Engineer: The target is a putative quinol monooxygenase from Amycolatopsis sp.: MALTIVAKIKAKPEGVDQLVTALKAVAIPSREEAGCESYQLYLNPDDPTDLVMVETWADNDAIATHNKSPHFQALVADMTPLLAGPLDIQILKPAKDA

The starting binder is a nanobody: QVQLVESGGGSVQAGGSLRLSCAASGSILIIQSMGWFRQAPGKEREGVAALDTSDGRTYYADSVKGRFTVSLDNAKNTVYLQMNSLKPEDTALYYCAASIYKGILSRGVKSMAYWGQGTQVTVSA

Predicted starting complex, target first:
Amino acid sequence: MALTIVAKIKAKPEGVDQLVTALKAVAIPSREEAGCESYQLYLNPDDPTDLVMVETWADNDAIATHNKSPHFQALVADMTPLLAGPLDIQILKPAKDA
Amino acid sequence: QVQLVESGGGSVQAGGSLRLSCAASGSILIIQSMGWFRQAPGKEREGVAALDTSDGRTYYADSVKGRFTVSLDNAKNTVYLQMNSLKPEDTALYYCAASIYKGILSRGVKSMAYWGQGTQVTVSA
Repeated sequence: MALTIVAKIKAKPEGVDQLVTALKAVAIPSREEAGCESYQLYLNPDDPTDLVMVETWADNDAIATHNKSPHFQALVADMTPLLAGPLDIQILKPAKDA
Repeated sequence: QVQLVESGGGSVQAGGSLRLSCAASGSILIIQSMGWFRQAPGKEREGVAALDTSDGRTYYADSVKGRFTVSLDNAKNTVYLQMNSLKPEDTALYYCAASIYKGILSRGVKSMAYWGQGTQVTVSA
């Protein structure tokens, strides 16, 4: 069952460029993972500190594999000092017949 | 990375109380839920109590509801499990868990959790 992750990330104003760079960098190896169906960073044109990663994964095991990956662990280390607050991450499933 | 260190386990007679602590360190700003699981010999690991760190909402297994209380001290990055009215069936290895997702007691989220090493709780009749 495919799952969607919406990760809302709030950057410190001075950390936006660095955080965007890190998020773009993690997306490349993440898309190469066998269970990754999509991995896309979105920007908010009205607020550059609002960042959203939208991801689609084959199942929970694919997400668990991603969370243990070196590229994800590197992202966590790189982004933590750049965050303005806690992450807001949802795991979602498609609504039936949508 | 997130590291979790449990403490507070021990032996107690039925009806007694224990308080478990789990100190979190490392990349703690990414954590959205924390909780306690337990595993008795020959049984599957089961969820006991948890909270979502963003709003403080708590969740309990039916077998512990009314007897156990989970709480968080943000200043110390420590989650607690207060266990009252302990019963022999509460005997287990208790594990602290943390996740970057809400709802750590659910099957999908716990499969992606960070885990502590566990602390033993033994309740004698």

Where do they meet?

Analyst: On a largely hydrophobic patch of target helices, strands and a loop. The binder's CDR1 loop lies against target Val76, Leu83 and Leu87 through Ile89, while CDR3 reaches Ile5, Ile63, Ala64, Asn67, Phe72, Ile89 and Ile91. Numbering is sequential along each chain, with no antibody scheme. All structures and outcomes here are computed, and none is backed by experiment.

Engineer: Binder Met112, in CDR3, rests on target Ile63 and Ala64. After swapping methionine 112 to valine, does the binder attach better?

Analyst: No, it is predicted to attach about as before, so the starting design remains the current lead. Valine makes no lasting contact, but other binder residues pick up target Gly85, Ile91 and the Leu87 backbone, which may compensate.

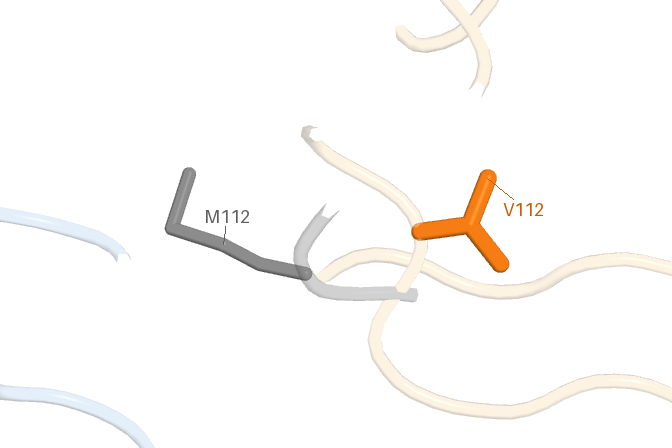
Methionine 112 to valine, with the old binder laid onto the new pose, the old side chain gray and the new orange; target residues, blue elsewhere, are too distant to draw. In every panel, a dashed line is a polar contact in that particular model; a bond that most other predictions lack is treated as absent in the text.

Engineer: Binder Leu29 touches target Leu83, while Lys110 has no steady partner. With leucine 29 to isoleucine and lysine 110 to tryptophan, should we expect improvement?

Analyst: No, expect no meaningful change. Isoleucine keeps target Leu83 and adds Gly85, while the tryptophan finds nothing to settle on. Neither swap is kept.

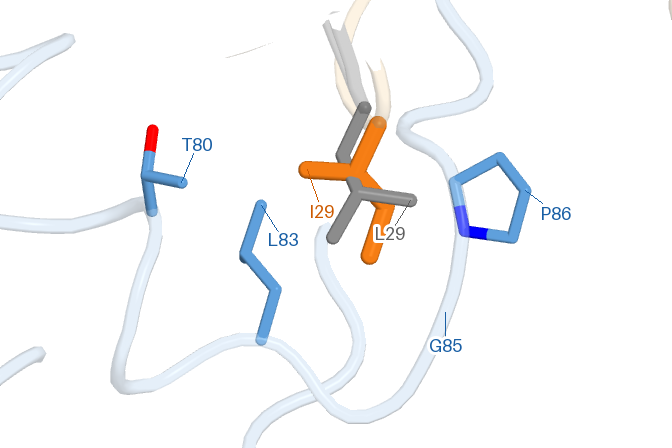
Leucine 29 to isoleucine, with target Thr80, Leu83, Gly85 and Pro86.

Engineer: In CDR1, Ile30 sits against target Val76 and Leu87. Gln32 touches target Asp88 and hydrogen-bonds to the Ile89 backbone. How do isoleucine 30 to phenylalanine and glutamine 32 to leucine affect recognition?

Analyst: Predicted recognition suffers, and no reliable pose emerges. The ring may be too bulky, and leucine's side chain cannot hydrogen-bond, but this variant cannot separate those effects.

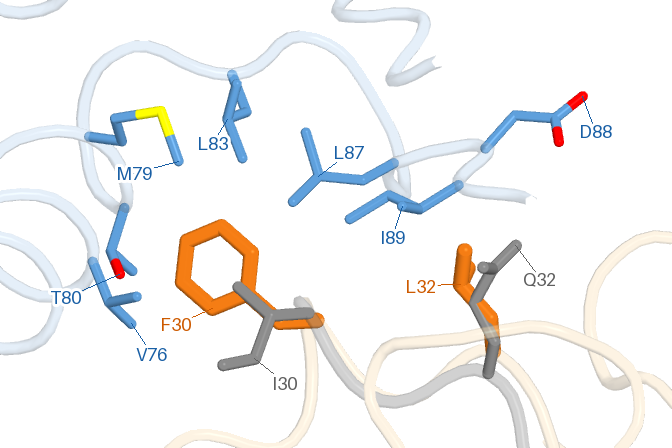
Isoleucine 30 to phenylalanine and glutamine 32 to leucine, near target Val76, Leu87, Asp88 and Ile89.

Engineer: Binder Ser33 makes no regular contact, and Leu29 lies on target Leu83. Does leucine 29 to isoleucine with serine 33 to glutamate leave binding intact?

Analyst: Yes, predicted binding is essentially untouched. The glutamate finds no partner. Ile29 adds target Gly85, binder Ser27 hydrogen-bonds to target Thr80, and binder Arg107 reaches target Ile91. These additions bring no clear benefit, so the current lead stays.

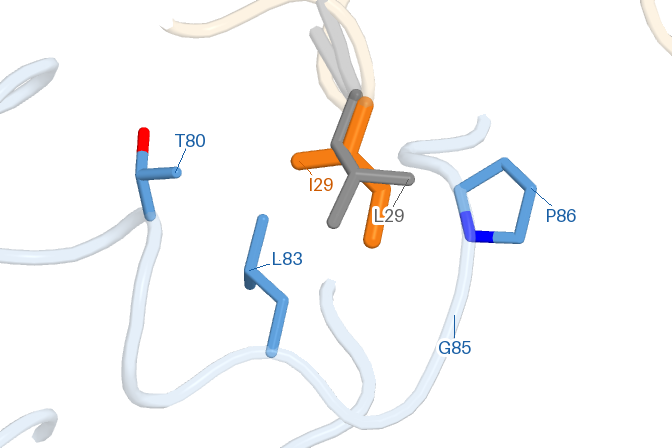
Leucine 29 to isoleucine, beside target Thr80, Leu83, Gly85 and Pro86.

Engineer: Take lysine 110 to tryptophan alone, where the lysine has no stable contact. Does the binder attach better?

Analyst: No, modelled attachment is about as before, and the swap is set aside. Neither side chain engages the target in this design, which probably explains the indifference.

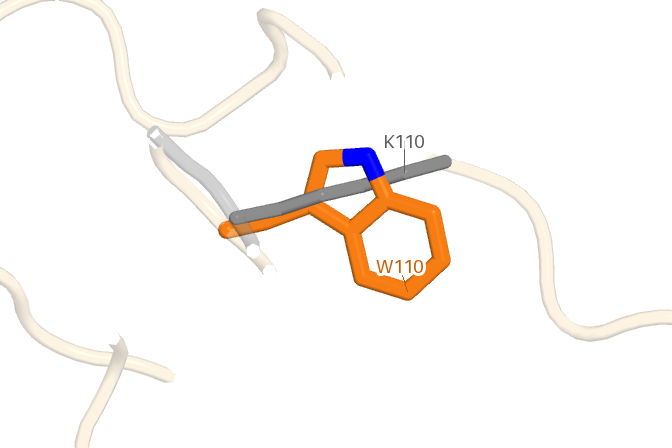
Lysine 110 to tryptophan, with no target residue near enough to draw.

Engineer: Binder Tyr101, in CDR3, lies among target Ile5, Ile63, Ile89 and Ile91 and hydrogen-bonds to Asn67. If we introduce tyrosine 101 to isoleucine, plus leucine 29 to isoleucine beside target Leu83, should the binder improve?

Analyst: No, expect a decline. The variant cannot be placed with confidence. Since Ile29 is tolerated in earlier variants, suspicion falls on losing the tyrosine, whose ring can span several hydrophobic side chains while offering a polar hydroxyl.

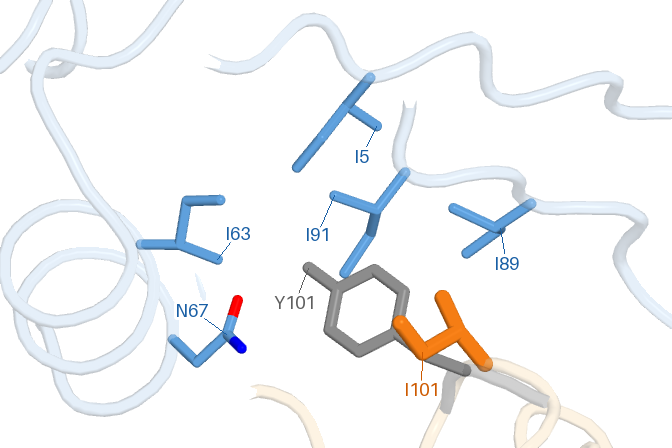
Tyrosine 101 to isoleucine, laid onto the earlier pose, with target Ile5, Ile63, Asn67, Ile89 and Ile91.

Engineer: What happens to recognition with tyrosine 101 to serine, in that same isoleucine cluster, and isoleucine 30 to leucine, against target Val76 and Leu87?

Analyst: Recognition is predicted to suffer, with no dependable pose. Serine has a hydroxyl but little reach. Both replacements for Tyr101 remove the ring, a plausible common cause, though each comes with a second swap.

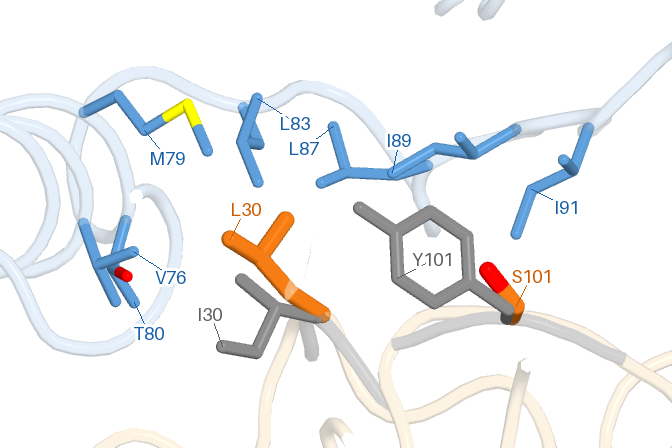
Tyrosine 101 to serine and isoleucine 30 to leucine, laid onto the earlier pose, near target Val76, Leu87, Ile89 and Ile91.

Engineer: Binder Ala113, in CDR3, has no steady contact, and Leu29 still touches target Leu83. Do leucine 29 to isoleucine and alanine 113 to leucine leave binding intact?

Analyst: Yes, and they improve predicted binding, so both enter the current lead. Ile29 covers target Leu83 and Gly85, and Leu113 reaches target Asn67. The longer side chain at 113 may fill space alanine leaves open, although that swap is not tested alone.

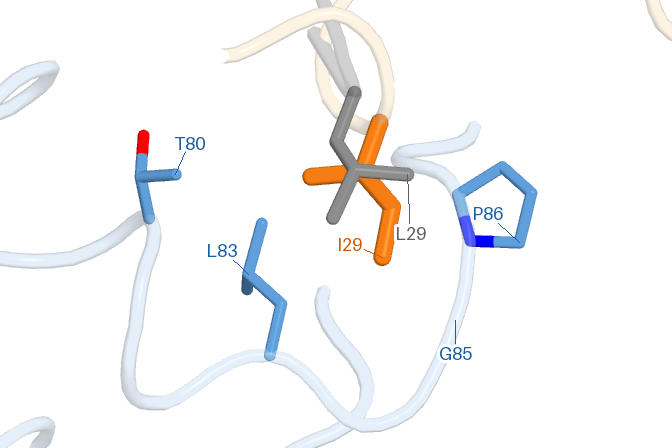
Leucine 29 to isoleucine, alongside target Thr80, Leu83, Gly85 and Pro86.

Engineer: In this lead, binder Gln32 touches only target Asp88, and Met112 no longer has a regular partner. After glutamine 32 to arginine and methionine 112 to valine, does it attach better?

Analyst: Yes, it is predicted to attach better, and both swaps are carried forward. Arg32 merely grazes target Leu87 and Asp88, and Val112 makes no lasting contact, so the contacts do not explain the gain.

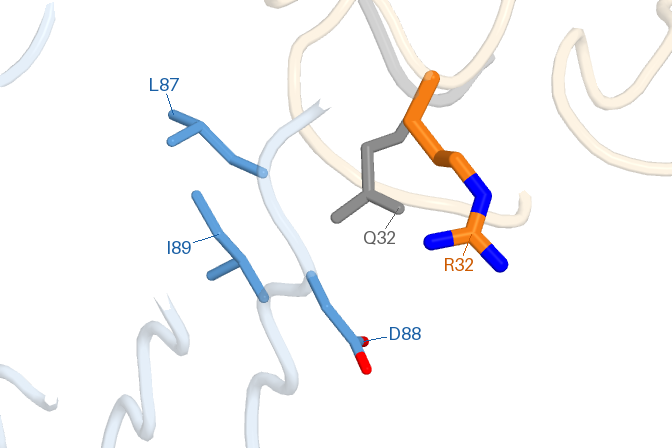
Glutamine 32 to arginine, with target Leu87, Asp88 and Ile89.

Engineer: Binder Ile30 still rests on target Val76 and Leu87. Should we expect improvement from isoleucine 30 to phenylalanine by itself?

Analyst: No, expect a large decline, with no trustworthy pose. Here the single swap is responsible. The space between the target's helix and loop probably suits a compact aliphatic group better than a rigid ring.

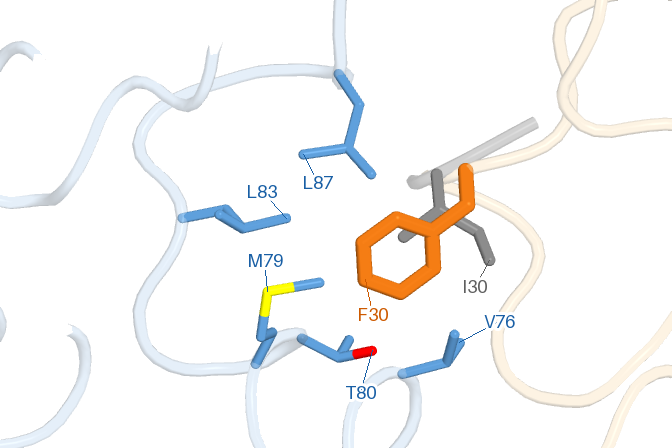
Isoleucine 30 to phenylalanine, among target Val76, Met79, Thr80, Leu83 and Leu87.

Engineer: How does recognition respond to isoleucine 30 to tryptophan in that space, together with arginine 32 to isoleucine, where arginine brushes target Leu87 and Asp88?

Analyst: Predicted recognition suffers badly, and the binder's placement is uncertain. That fits a size limit at position 30, though losing Arg32 may also contribute.

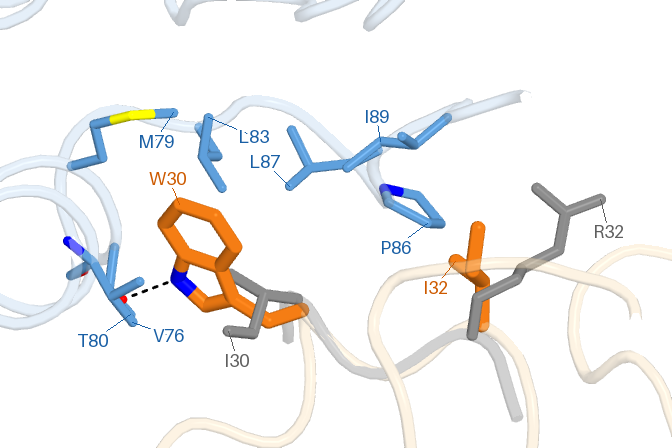
Isoleucine 30 to tryptophan and arginine 32 to isoleucine, near target Val76, Met79, Leu83, Leu87 and Ile89.

Engineer: In the current lead, binder Lys110 forms a salt bridge with target Asp61. Does lysine 110 to tryptophan leave binding intact here?

Analyst: Yes, and it greatly improves predicted binding, making this the current lead. The salt bridge goes, but Trp110 settles against target Asn60, Ile63 and Ile91, while binder Tyr114 gains contact and a hydrogen bond with target Gln73. Burying hydrophobic surface probably outweighs the lost charge pair. The same swap is neutral in the starting design, so the intervening swaps may have brought this part of CDR3 within reach of the target.

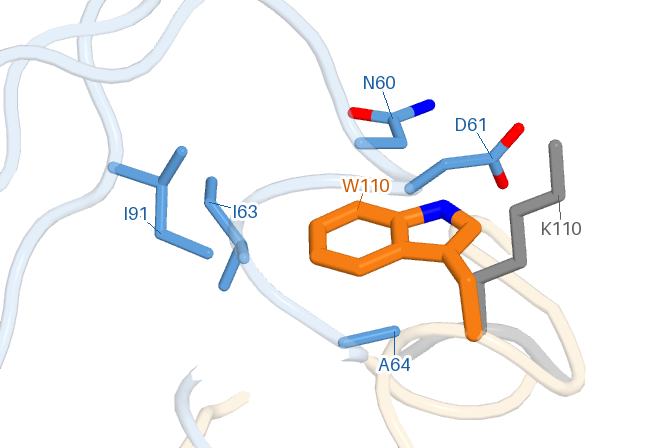
Lysine 110 to tryptophan, with target Asn60, Asp61, Ile63, Ala64 and Ile91.

Engineer: Back at binder Ile30, on target Val76 and Leu87, does isoleucine 30 to methionine make it attach better?

Analyst: No, it is predicted to attach less well. Methionine keeps both partners and adds target Met79 and Leu83, but binder Tyr114 loses its hold on target Gln73. The longer chain may shift the binder enough to disturb a contact elsewhere.

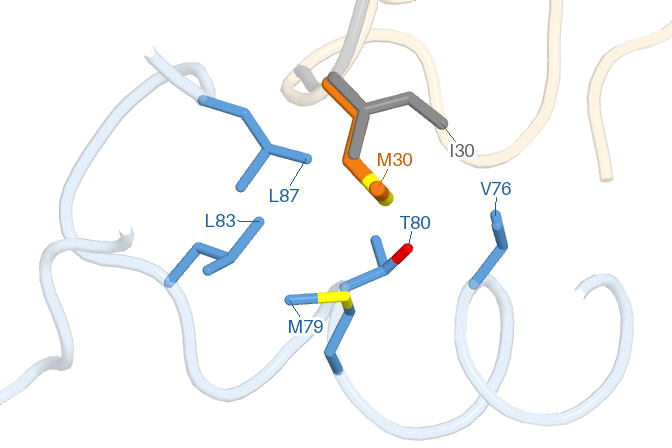
Isoleucine 30 to methionine, among target Val76, Met79, Thr80, Leu83 and Leu87.

Engineer: Binder Ile29 touches target Leu83 and Gly85, and Ile100, in CDR3, touches target Phe72 and Ile89. With isoleucine 29 to valine and isoleucine 100 to glutamate, should we expect improvement?

Analyst: No, expect a steep decline, without a credible pose. Burying a charge against hydrophobic residues is the likelier cost, but the shorter side chain at 29 could share the blame.

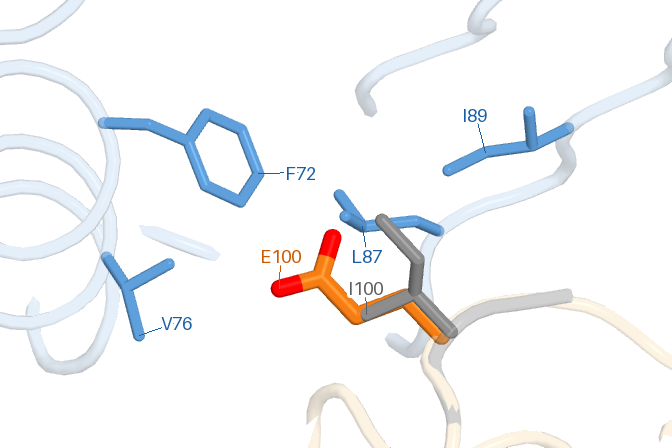
Isoleucine 100 to glutamate, laid onto the earlier pose, with target Phe72, Val76, Leu87 and Ile89.

Engineer: And what does isoleucine 100 to leucine, at that same contact with target Phe72 and Ile89, do to recognition?

Analyst: Modelled recognition suffers. Leucine keeps both partners, and binder Arg32 gains a hydrogen bond to the target's Leu87 backbone. However, binder Ile30 slips off target Leu87, and Tyr114 no longer lies snugly against target Gln73. Side-chain branching seems to influence how both loops sit.

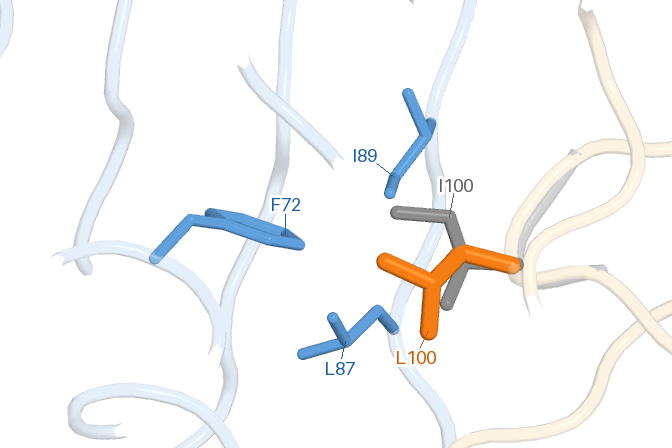
Isoleucine 100 to leucine, with target Phe72, Leu87 and Ile89.

Engineer: Binder Leu113 touches target Asn67, and Tyr114 leans on and hydrogen-bonds to target Gln73. Do leucine 113 to alanine and tyrosine 114 to methionine leave binding intact?

Analyst: No, they severely impair predicted binding, and no convincing pose remains. Alanine lacks leucine's reach, and methionine lacks tyrosine's ring and hydroxyl. Either loss, or both, could loosen this stretch from the target's helices.

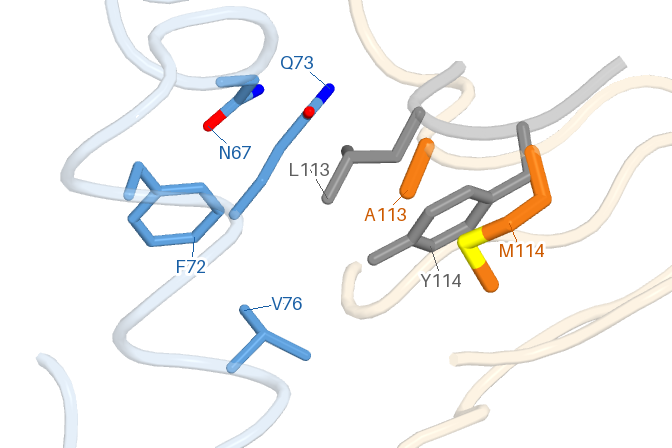
Leucine 113 to alanine and tyrosine 114 to methionine, with target Asn67, Phe72, Gln73 and Val76.

Engineer: Which design comes out best overall?

Analyst: The one carrying leucine 29 to isoleucine, glutamine 32 to arginine, lysine 110 to tryptophan, methionine 112 to valine and alanine 113 to leucine. It is predicted to bind far better than the start, with a confidently modelled interface.

Its sequence is: QVQLVESGGGSVQAGGSLRLSCAASGSIIIIRSMGWFRQAPGKEREGVAALDTSDGRTYYADSVKGRFTVSLDNAKNTVYLQMNSLKPEDTALYYCAASIYKGILSRGVWSVLYWGQGTQVTVSA

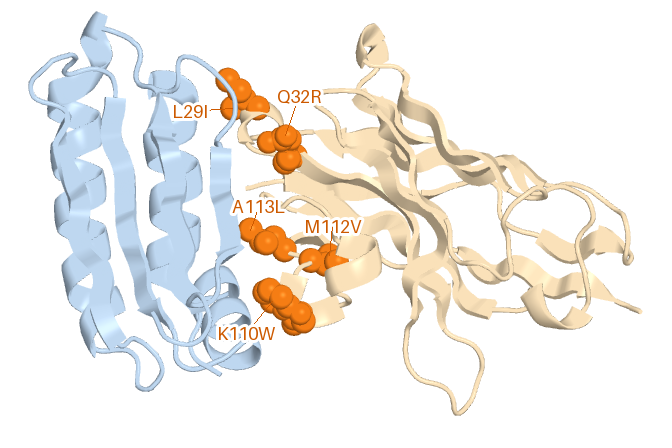
The whole final complex, with the target pale blue, the binder pale orange and side chains that differ from the start as orange spheres.

Engineer: So what does this target want from a binder?

Analyst: The predictions favor closely fitted hydrophobic contacts supported by hydrogen bonds. In CDR1, that means isoleucine at 30 against target Val76 and Leu87, and an aliphatic residue at 29 beside target Leu83, with Ser27 hydrogen-bonding to target Thr80.

In CDR3, they favor isoleucine at 100 on target Phe72 and Ile89, and tyrosine at 101 spanning the target's isoleucine cluster and Asn67. Tryptophan at 110 helps when it can reach target Asn60, Ile63 and Ile91, the last also touched by binder Arg107. Binder Leu113 and Tyr114 appear valuable as a pair, against target Asn67 and Gln73. Arg32 and Val112 are favored together, without a clear structural reason.

The predictions argue against aromatic residues or methionine at 30, and against even leucine at 100. Less certainly, because those swaps come paired, they discourage a negative charge at 100 and removing the ring at 101. Extra contacts alone do not promise a gain, since a side chain must fit without unseating the rest of the interface.